# Nanobody mutations against an actinomycete Nudix hydrolase domain

How can a binder grip a surface where acidic side chains crowd beside basic ones, next to a run of glycines that offers little but backbone? That is the problem posed by this site on a Nudix hydrolase domain-containing protein from Actinomycetes. All structures and binding outcomes here come from computational prediction, not from measurement.

Target sequence: MSTVHLPPAEYYATLPKIIGGAGAAIRDKAGRFLLVKPSYRDYWEVPGGGLDMGEDPRRAFQREIKEELGLDLTPGRLLVVDWVPEQPDGRPPLVNFIFDGGLTTKEQAQQQVRLDNNELTEWTLAAPEEWDTLLPPHMARRLHACARALTHDTTLYLHHGFDPTRHHT

Starting nanobody sequence: EVQLVESGGGLVQPGGSLRLSCAASGFRFGLRAMSWVRQAPGKGLEWVSYINSDGDKTNYADSVKGRFTISRDNSKNTLYLQMNSLRAEDTASYYCARVRGYYGEFFVWGQGTLVTVSS

Predicted structure:
């Protein structure tokens, strides 16, 4: 049986698709993280968004943070890579890259943050005790993992916020 | 506070051309990927074309490839759609839209501009 060779564009169209995303763990010394609230959702999110065509996750981090918060941040080290499986609504798998967004204080954030009020109504510095209430469960697990990655000076790989090498799902 | 004002629609014969414009204000236009979407009478929204924030990456629905060209001028906060070789099935209200990448949701704030292609 001979191998069939498709033209490059036709072959690439047959491959599975993955959405990329990048987010920022912007934090204070008390371990609070900066969260944003979309105008069209009842829950909070980590600042960030999807990759545009031609972007890598570090460039997407910078563009999204500038657009959402008006900040010029350089991404720090990678804290978490989270694989989000395909969804029943047809959304392909999503790979989220969460980078250290650096330290801030409430006062600095109040002075420097300029929200994109079209999509975001509020921001807050949320303590770990608040994350499970403010965030969807998988996003809360992801943020707890970011805190662990910072504490242990490492990078964590997750499946939908879970560590796939540990107990259960 | 966000405004997207579409213009350039009208009545055109099949095979004709139109150039749509979208004037944007109230957000950081040059930092956002943009799309054109359309809604034919009695139908749902249909994605037409995409352009990234820098304007150097584009994509098109199969139904319009080779006939439509999306572009932008970030210095004027304006998005464009050049529509050539128009067909009756292109009849629709056209909206410029911003998407939030994770969720695939189109943000439409304008009234749109009506394109009618009459045979």

Numbering runs sequentially along each chain, not by an antibody scheme. Each trial mutates the template, meaning the best design so far, which at first is the starting nanobody. Mutated residues are always the binder's.

1. Is the variant with Phe27 to Tyr and Leu31 to Phe, both in CDR1, going to bind worse? No, it is predicted to bind better, and it becomes the template. Like the leucine, Phe31 rests against the target's helical Arg63, Lys66 and Glu67, and its broad ring may cover their long side chains more fully. Position 27 only grazes the target with either residue. Neither mutation is tested alone.

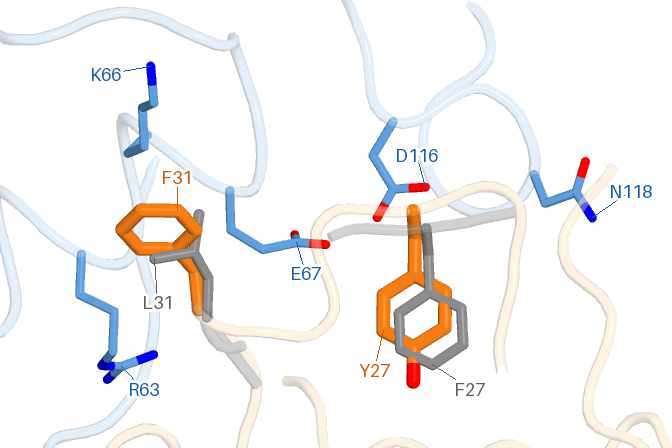
Leu31 to Phe and Phe27 to Tyr near target Arg63, Lys66, Glu67, Asp116 and Asn118, with old side chains gray, new ones orange and target residues blue. Only one of the repeated predictions is pictured each time, with dashes for its possible hydrogen bonds; some don't hold up in repeat predictions, and the text doesn't count them.

2. Does Phe31 to Ala, with Tyr103 to Arg in CDR3, reduce affinity? Yes, predicted affinity falls sharply, and the model finds no reliable binding position. Alanine is probably too small to cover the helix. In the template, Tyr103 lies against the target's Ile19, Arg91, Pro92 and Leu94, so arginine would bring positive charge to a largely nonpolar patch that already carries some.

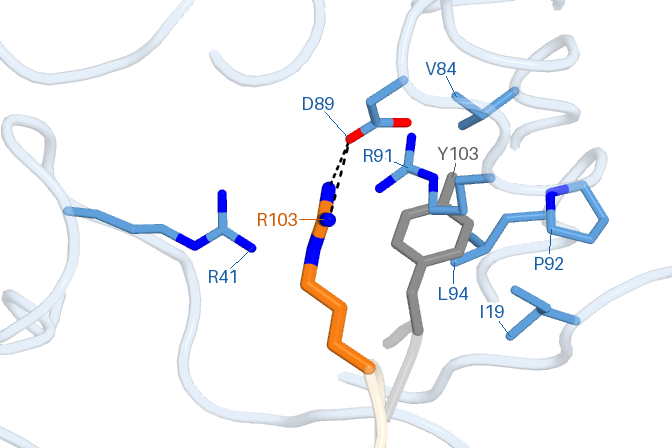
Tyr103 to Arg, with target Ile19, Arg91, Pro92 and Leu94.

3. Suppose Arg32 to Lys in CDR1 and Arg100 to His in CDR3 are introduced. What happens to binding? It is predicted to weaken. Lys32 keeps a salt bridge to the target's Glu67 and trades Glu64 for Glu119. His100 still touches target Tyr40 and hydrogen-bonds to Glu119, but the arginine's salt bridges to Glu45 and Glu119 are gone. The lost charge pairing may outweigh new hydrogen bonds from binder Ser53 to target Asp52.

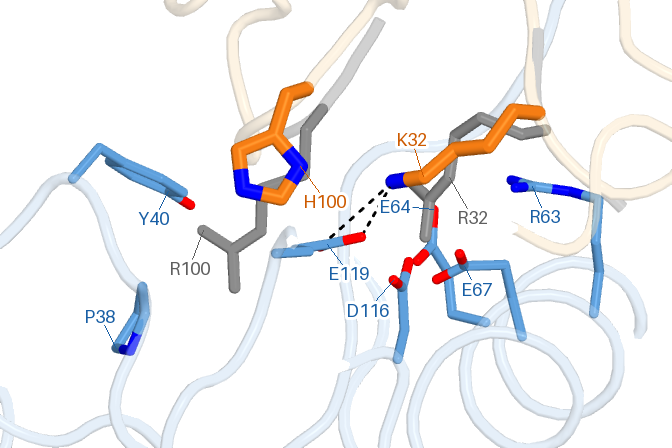
Arg32 to Lys and Arg100 to His, with target Tyr40, Glu64, Glu67 and Glu119.

4. Would Gly26 to Arg in CDR1 and Tyr50 to Asp in CDR2 give a better binder? No, the prediction is a worse one. Tyr50 lies against the target's loop residue Met53 and hydrogen-bonds to its backbone, whereas the short, charged aspartate hardly reaches it. That loss plausibly outweighs the gains, which include a hydrogen bond from the backbone of Arg26 to target Asn118.

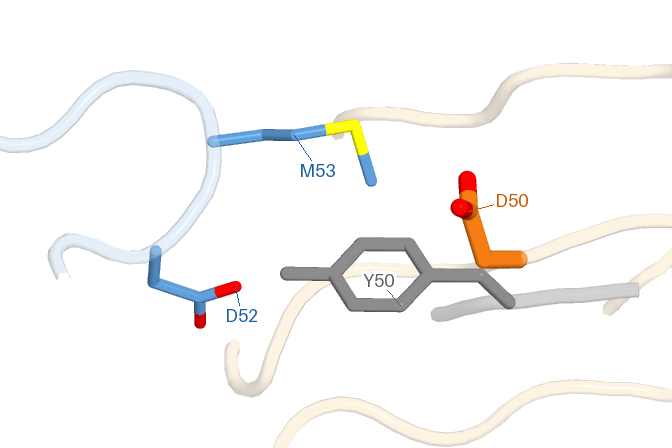
Tyr50 to Asp, with target Asp52 and Met53.

5. Is the variant with Gly101 to Ser and Phe107 to Tyr, both in CDR3, going to bind worse? Yes, far worse in the prediction, with no convincing complex. Gly101 only brushes the target's Gly50, and Phe107 has no lasting contact, so the contacts do not explain this. Position 101 may lack room for a side chain, or need a backbone shape that glycine adopts most easily.

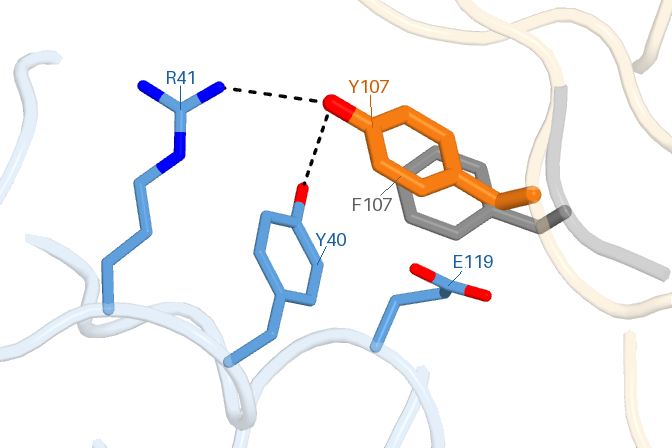
Phe107 to Tyr, with target Tyr40, Arg41 and Glu119.

6. Does Asn52 to Leu in CDR2, with Phe107 to Arg, reduce affinity? Yes, computed affinity drops steeply, and the binder has no dependable placement. Asn52 sits against the target's Asp52, where a nonpolar leucine may be unwelcome. Arginine at 107 replaces a residue with no regular target contact, so its part is unclear.

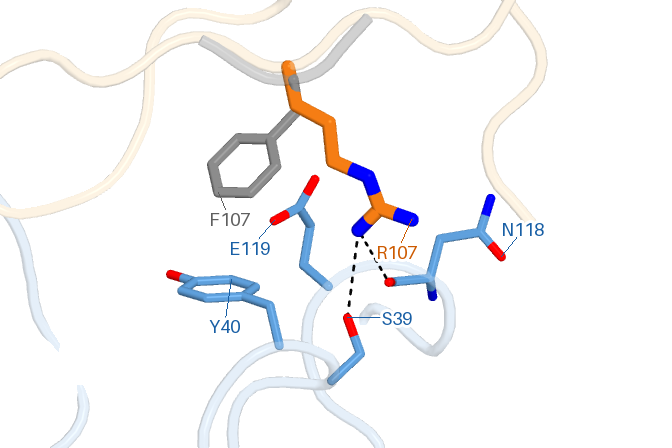
Phe107 to Arg, with target Ser39, Tyr40, Asn118 and Glu119.

7. Suppose Ser53 to Asp in CDR2 and Tyr102 to Val in CDR3 are introduced. How does binding respond? It is expected to weaken greatly, and no trustworthy complex emerges. Tyr102 lies on the target's Gly21, Gly48, Gly49, Leu94 and Asn96. Glycines leave exposed backbone that a flat ring can cover and a short, branched valine probably cannot. Asp53 might also be repelled by target Asp52.

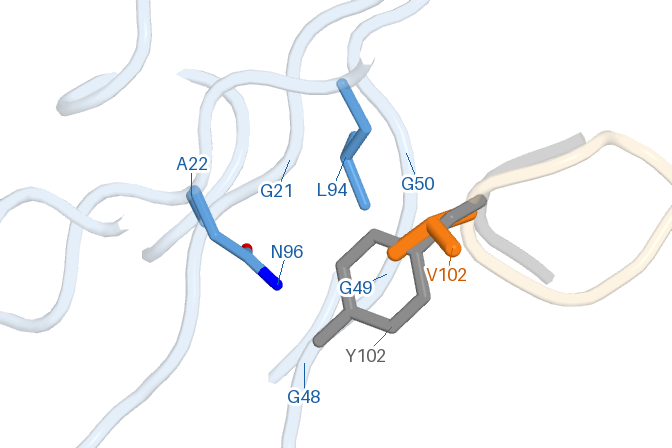
Tyr102 to Val, with target Gly21, Gly48, Gly49, Leu94 and Asn96.

8. Would Phe31 to Leu with Gly101 to Ile give a better binder? No, a much worse one is predicted, with its position on the target unresolved. Leu31 sits against the target helix in the starting design, so suspicion falls mainly on Ile101, whose bulk may not fit beside target Gly50.

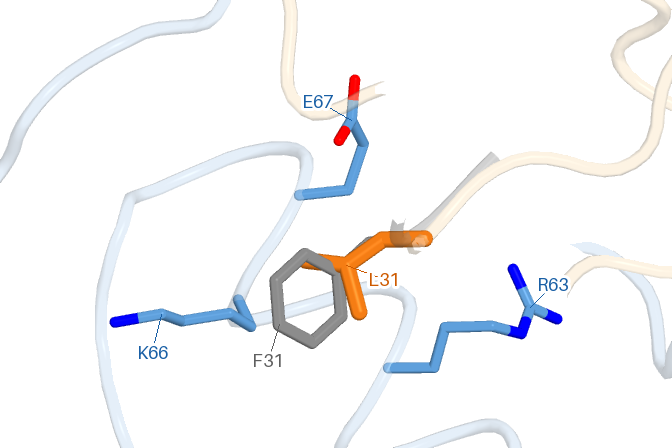
Phe31 to Leu, with target Arg63, Lys66 and Glu67.

9. Is the variant with Arg100 to Phe and Tyr103 to Phe going to bind worse? Yes, it is modelled as far worse. Phe100 touches the target's Tyr40 and Glu119 but cannot replace the hydrogen bond to Tyr40 or the salt bridges to Glu45 and Glu119. Phe103 keeps target Arg91 and Leu94 while losing Ile19 and Pro92. Together with trial 3, this suggests that position 100 needs its positive charge.

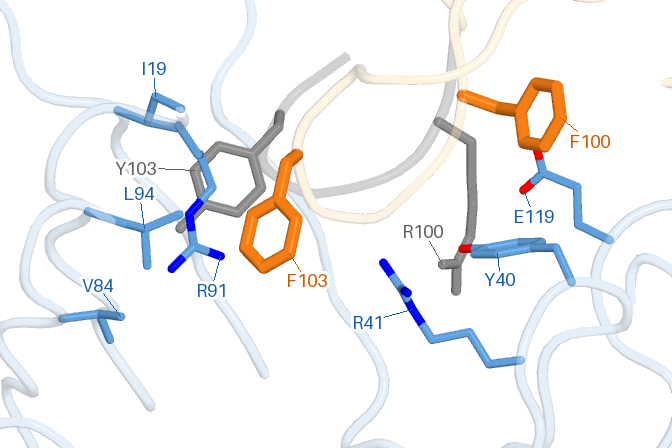
Arg100 to Phe and Tyr103 to Phe, with target Ile19, Tyr40, Arg91, Leu94 and Glu119.

10. Does Arg98 to Thr in CDR3, with Tyr102 to Asn, reduce affinity? Yes, predicted affinity drops heavily, and the model cannot place the binder with confidence. Threonine cannot reproduce the salt bridges from Arg98 to the target's Glu67, Asp116 and Glu119. Asparagine, like valine, lacks a ring to cover the target's glycines. Either loss could be responsible.

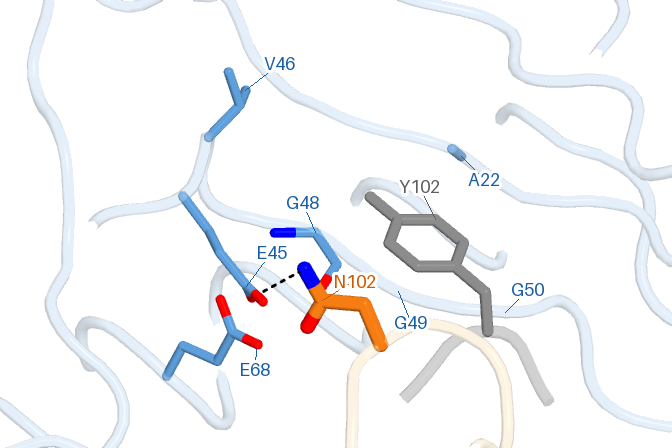
Tyr102 to Asn, with target Glu45, Val46, Gly48, Gly49 and Gly50.

11. Suppose Arg98 to His and Tyr103 to Gly are introduced. What happens to binding? It is predicted to improve, and this variant becomes the template. His98 exchanges the salt bridges for a hydrogen bond to the target's Glu119, and Gly103 only skims Ile19, Arg91 and Leu94. These losses do not explain a gain, but CDR3 may settle differently with smaller residues. Elsewhere, binder Arg100 reaches target Leu120, Val2 meets Glu119, and the Phe31 backbone hydrogen-bonds to Arg63, although Tyr102 leaves Leu94.

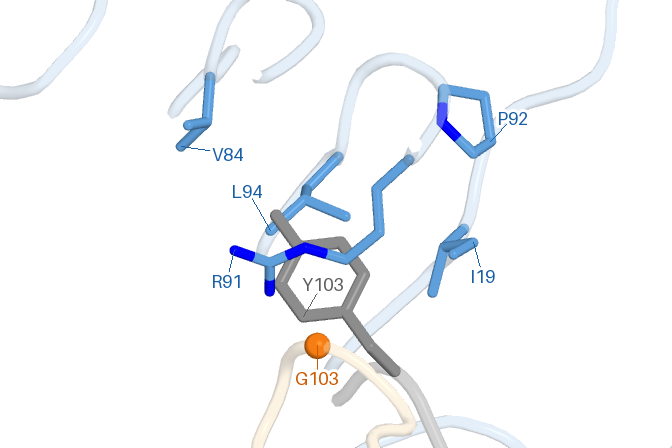
Tyr103 to Gly, with target Ile19, Arg91, Pro92 and Leu94.

12. Would Phe31 to Tyr with Phe107 to Leu give a better binder? Yes, a better one is predicted, and both mutations join the template. Tyr31 keeps the same contacts with the target helix, with a hydroxyl that may suit the charged surroundings. Leu107 settles against target Tyr40, which the phenylalanine does not steadily touch. The backbone of binder Arg28 also gains a hydrogen bond to target Glu67.

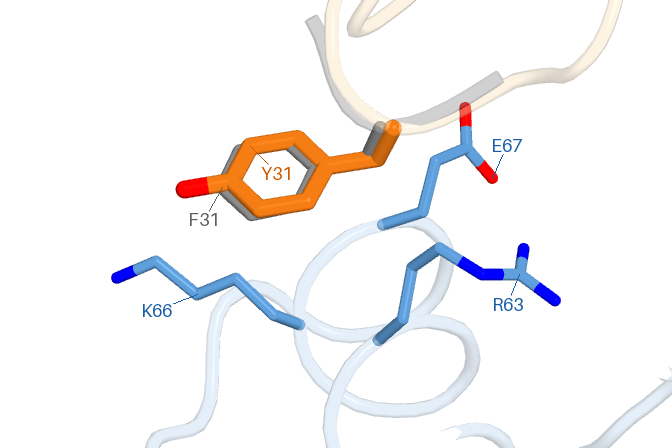
Phe31 to Tyr, with target Arg63, Lys66 and Glu67.

13. Is the variant with Arg28 to Lys and Tyr31 to Gly, both in CDR1, going to bind worse? Yes, the model expects far worse binding and offers no credible arrangement. Arg28 hydrogen-bonds to the backbone of the target's Glu67 and Arg114, a span lysine may not manage. Glycine removes the side chain covering the helix, echoing the alanine of trial 2.

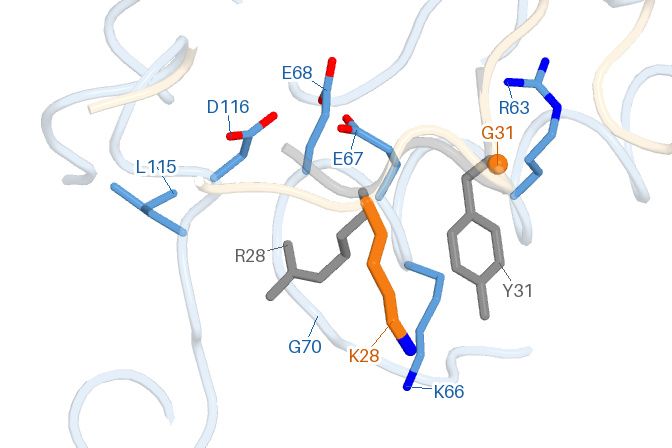
Arg28 to Lys and Tyr31 to Gly laid onto the template's pose, with target Arg63, Lys66 and Glu67.

14. Does Arg28 to Lys, with Leu107 to Phe, reduce affinity? Yes, computed affinity decreases. Lys28 hydrogen-bonds to the backbone of the target's Lys66 and Glu67 but misses Arg114, and Phe107 loses steady contact with Tyr40. Because a complex is still modelled with Lys28, Gly31 is the likelier source of the larger drop in trial 13.

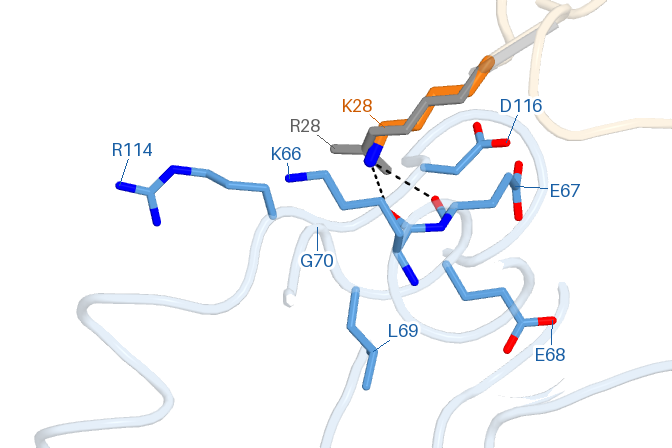
Arg28 to Lys, with target Lys66, Glu67 and Arg114.

15. Suppose Gly101 to Ile and Gly103 to Tyr are introduced. How does binding fare? It is predicted to weaken severely, leaving the binder without a reliable placement. In this template, Gly101 hydrogen-bonds backbone to backbone with the target's Gly50, and the Gly103 backbone bonds to Arg91. Side chains could obstruct such close approaches. Earlier templates accommodate Tyr103, so Ile101 is again the stronger suspect.

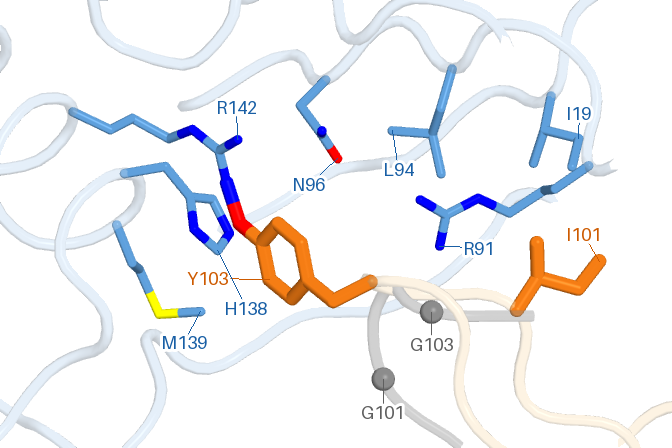
Gly101 to Ile and Gly103 to Tyr, with target Ile19, Arg91, Leu94 and Asn96.

16. Would Tyr27 to Phe with His98 to Arg give a better binder? No, it is predicted to be worse. Position 27 remains at the fringe of the interface. Arg98 regains salt bridges to the target's Glu67, Asp116 and Glu119, while the backbone of binder Arg28 loses its hydrogen bond to Glu67. The longer side chain may disturb CDR1, though the missing Tyr27 hydroxyl could also matter.

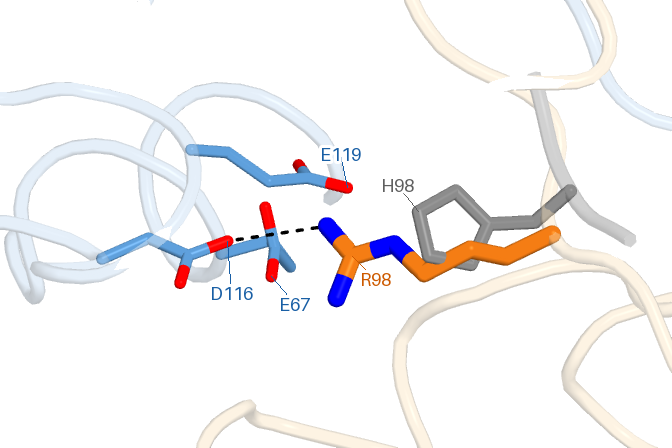
His98 to Arg, with target Glu67, Asp116 and Glu119.

The best design overall is that of trial 12, which differs from the start by Tyr27, Tyr31, His98, Gly103 and Leu107. It is predicted to bind far better than the starting nanobody, with moderate confidence in the modelled interface.

Final sequence: EVQLVESGGGLVQPGGSLRLSCAASGYRFGYRAMSWVRQAPGKGLEWVSYINSDGDKTNYADSVKGRFTISRDNSKNTLYLQMNSLRAEDTASYYCAHVRGYGGEFLVWGQGTLVTVSS

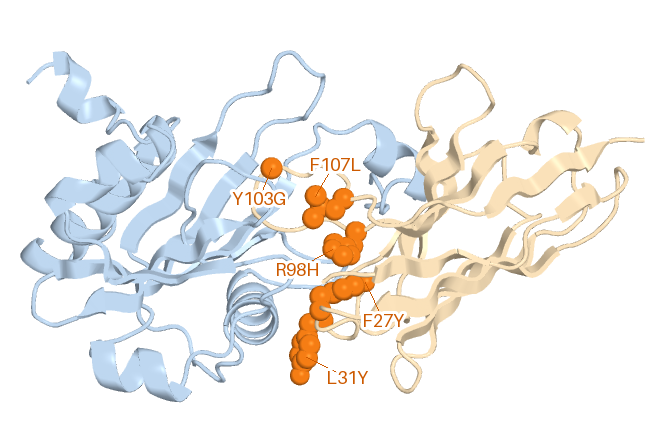
The whole final complex, with the target pale blue, the binder pale orange and side chains that differ from the start as orange spheres.

What does this target want from a binder? Every trial pairs mutations, so preferences at single positions are inferences. At the target's Arg63 to Glu68 helix, the predictions favor an aromatic ring at binder position 31, flanked by arginines at 28 for backbone hydrogen bonds and 32 for salt bridges. In CDR2, they favor Tyr50, Asn52 and Ser53 against target Asp52 and Met53.

In CDR3, they favor Arg100 among the target's acidic residues, Tyr102 over its glycine-rich strand, and glycines at 101 and 103 that let the backbone approach closely. His98 beside target Glu119 and Leu107 against Tyr40 complete the preferred set.

The predictions discourage tiny residues at 31, small replacements for Tyr102, any side chain at 101, loss of charge at 100, and aspartate at 50 or 53. They also caution against adding arginine simply because acidic residues are near, since extra salt bridges at 98 do not come with better predicted binding.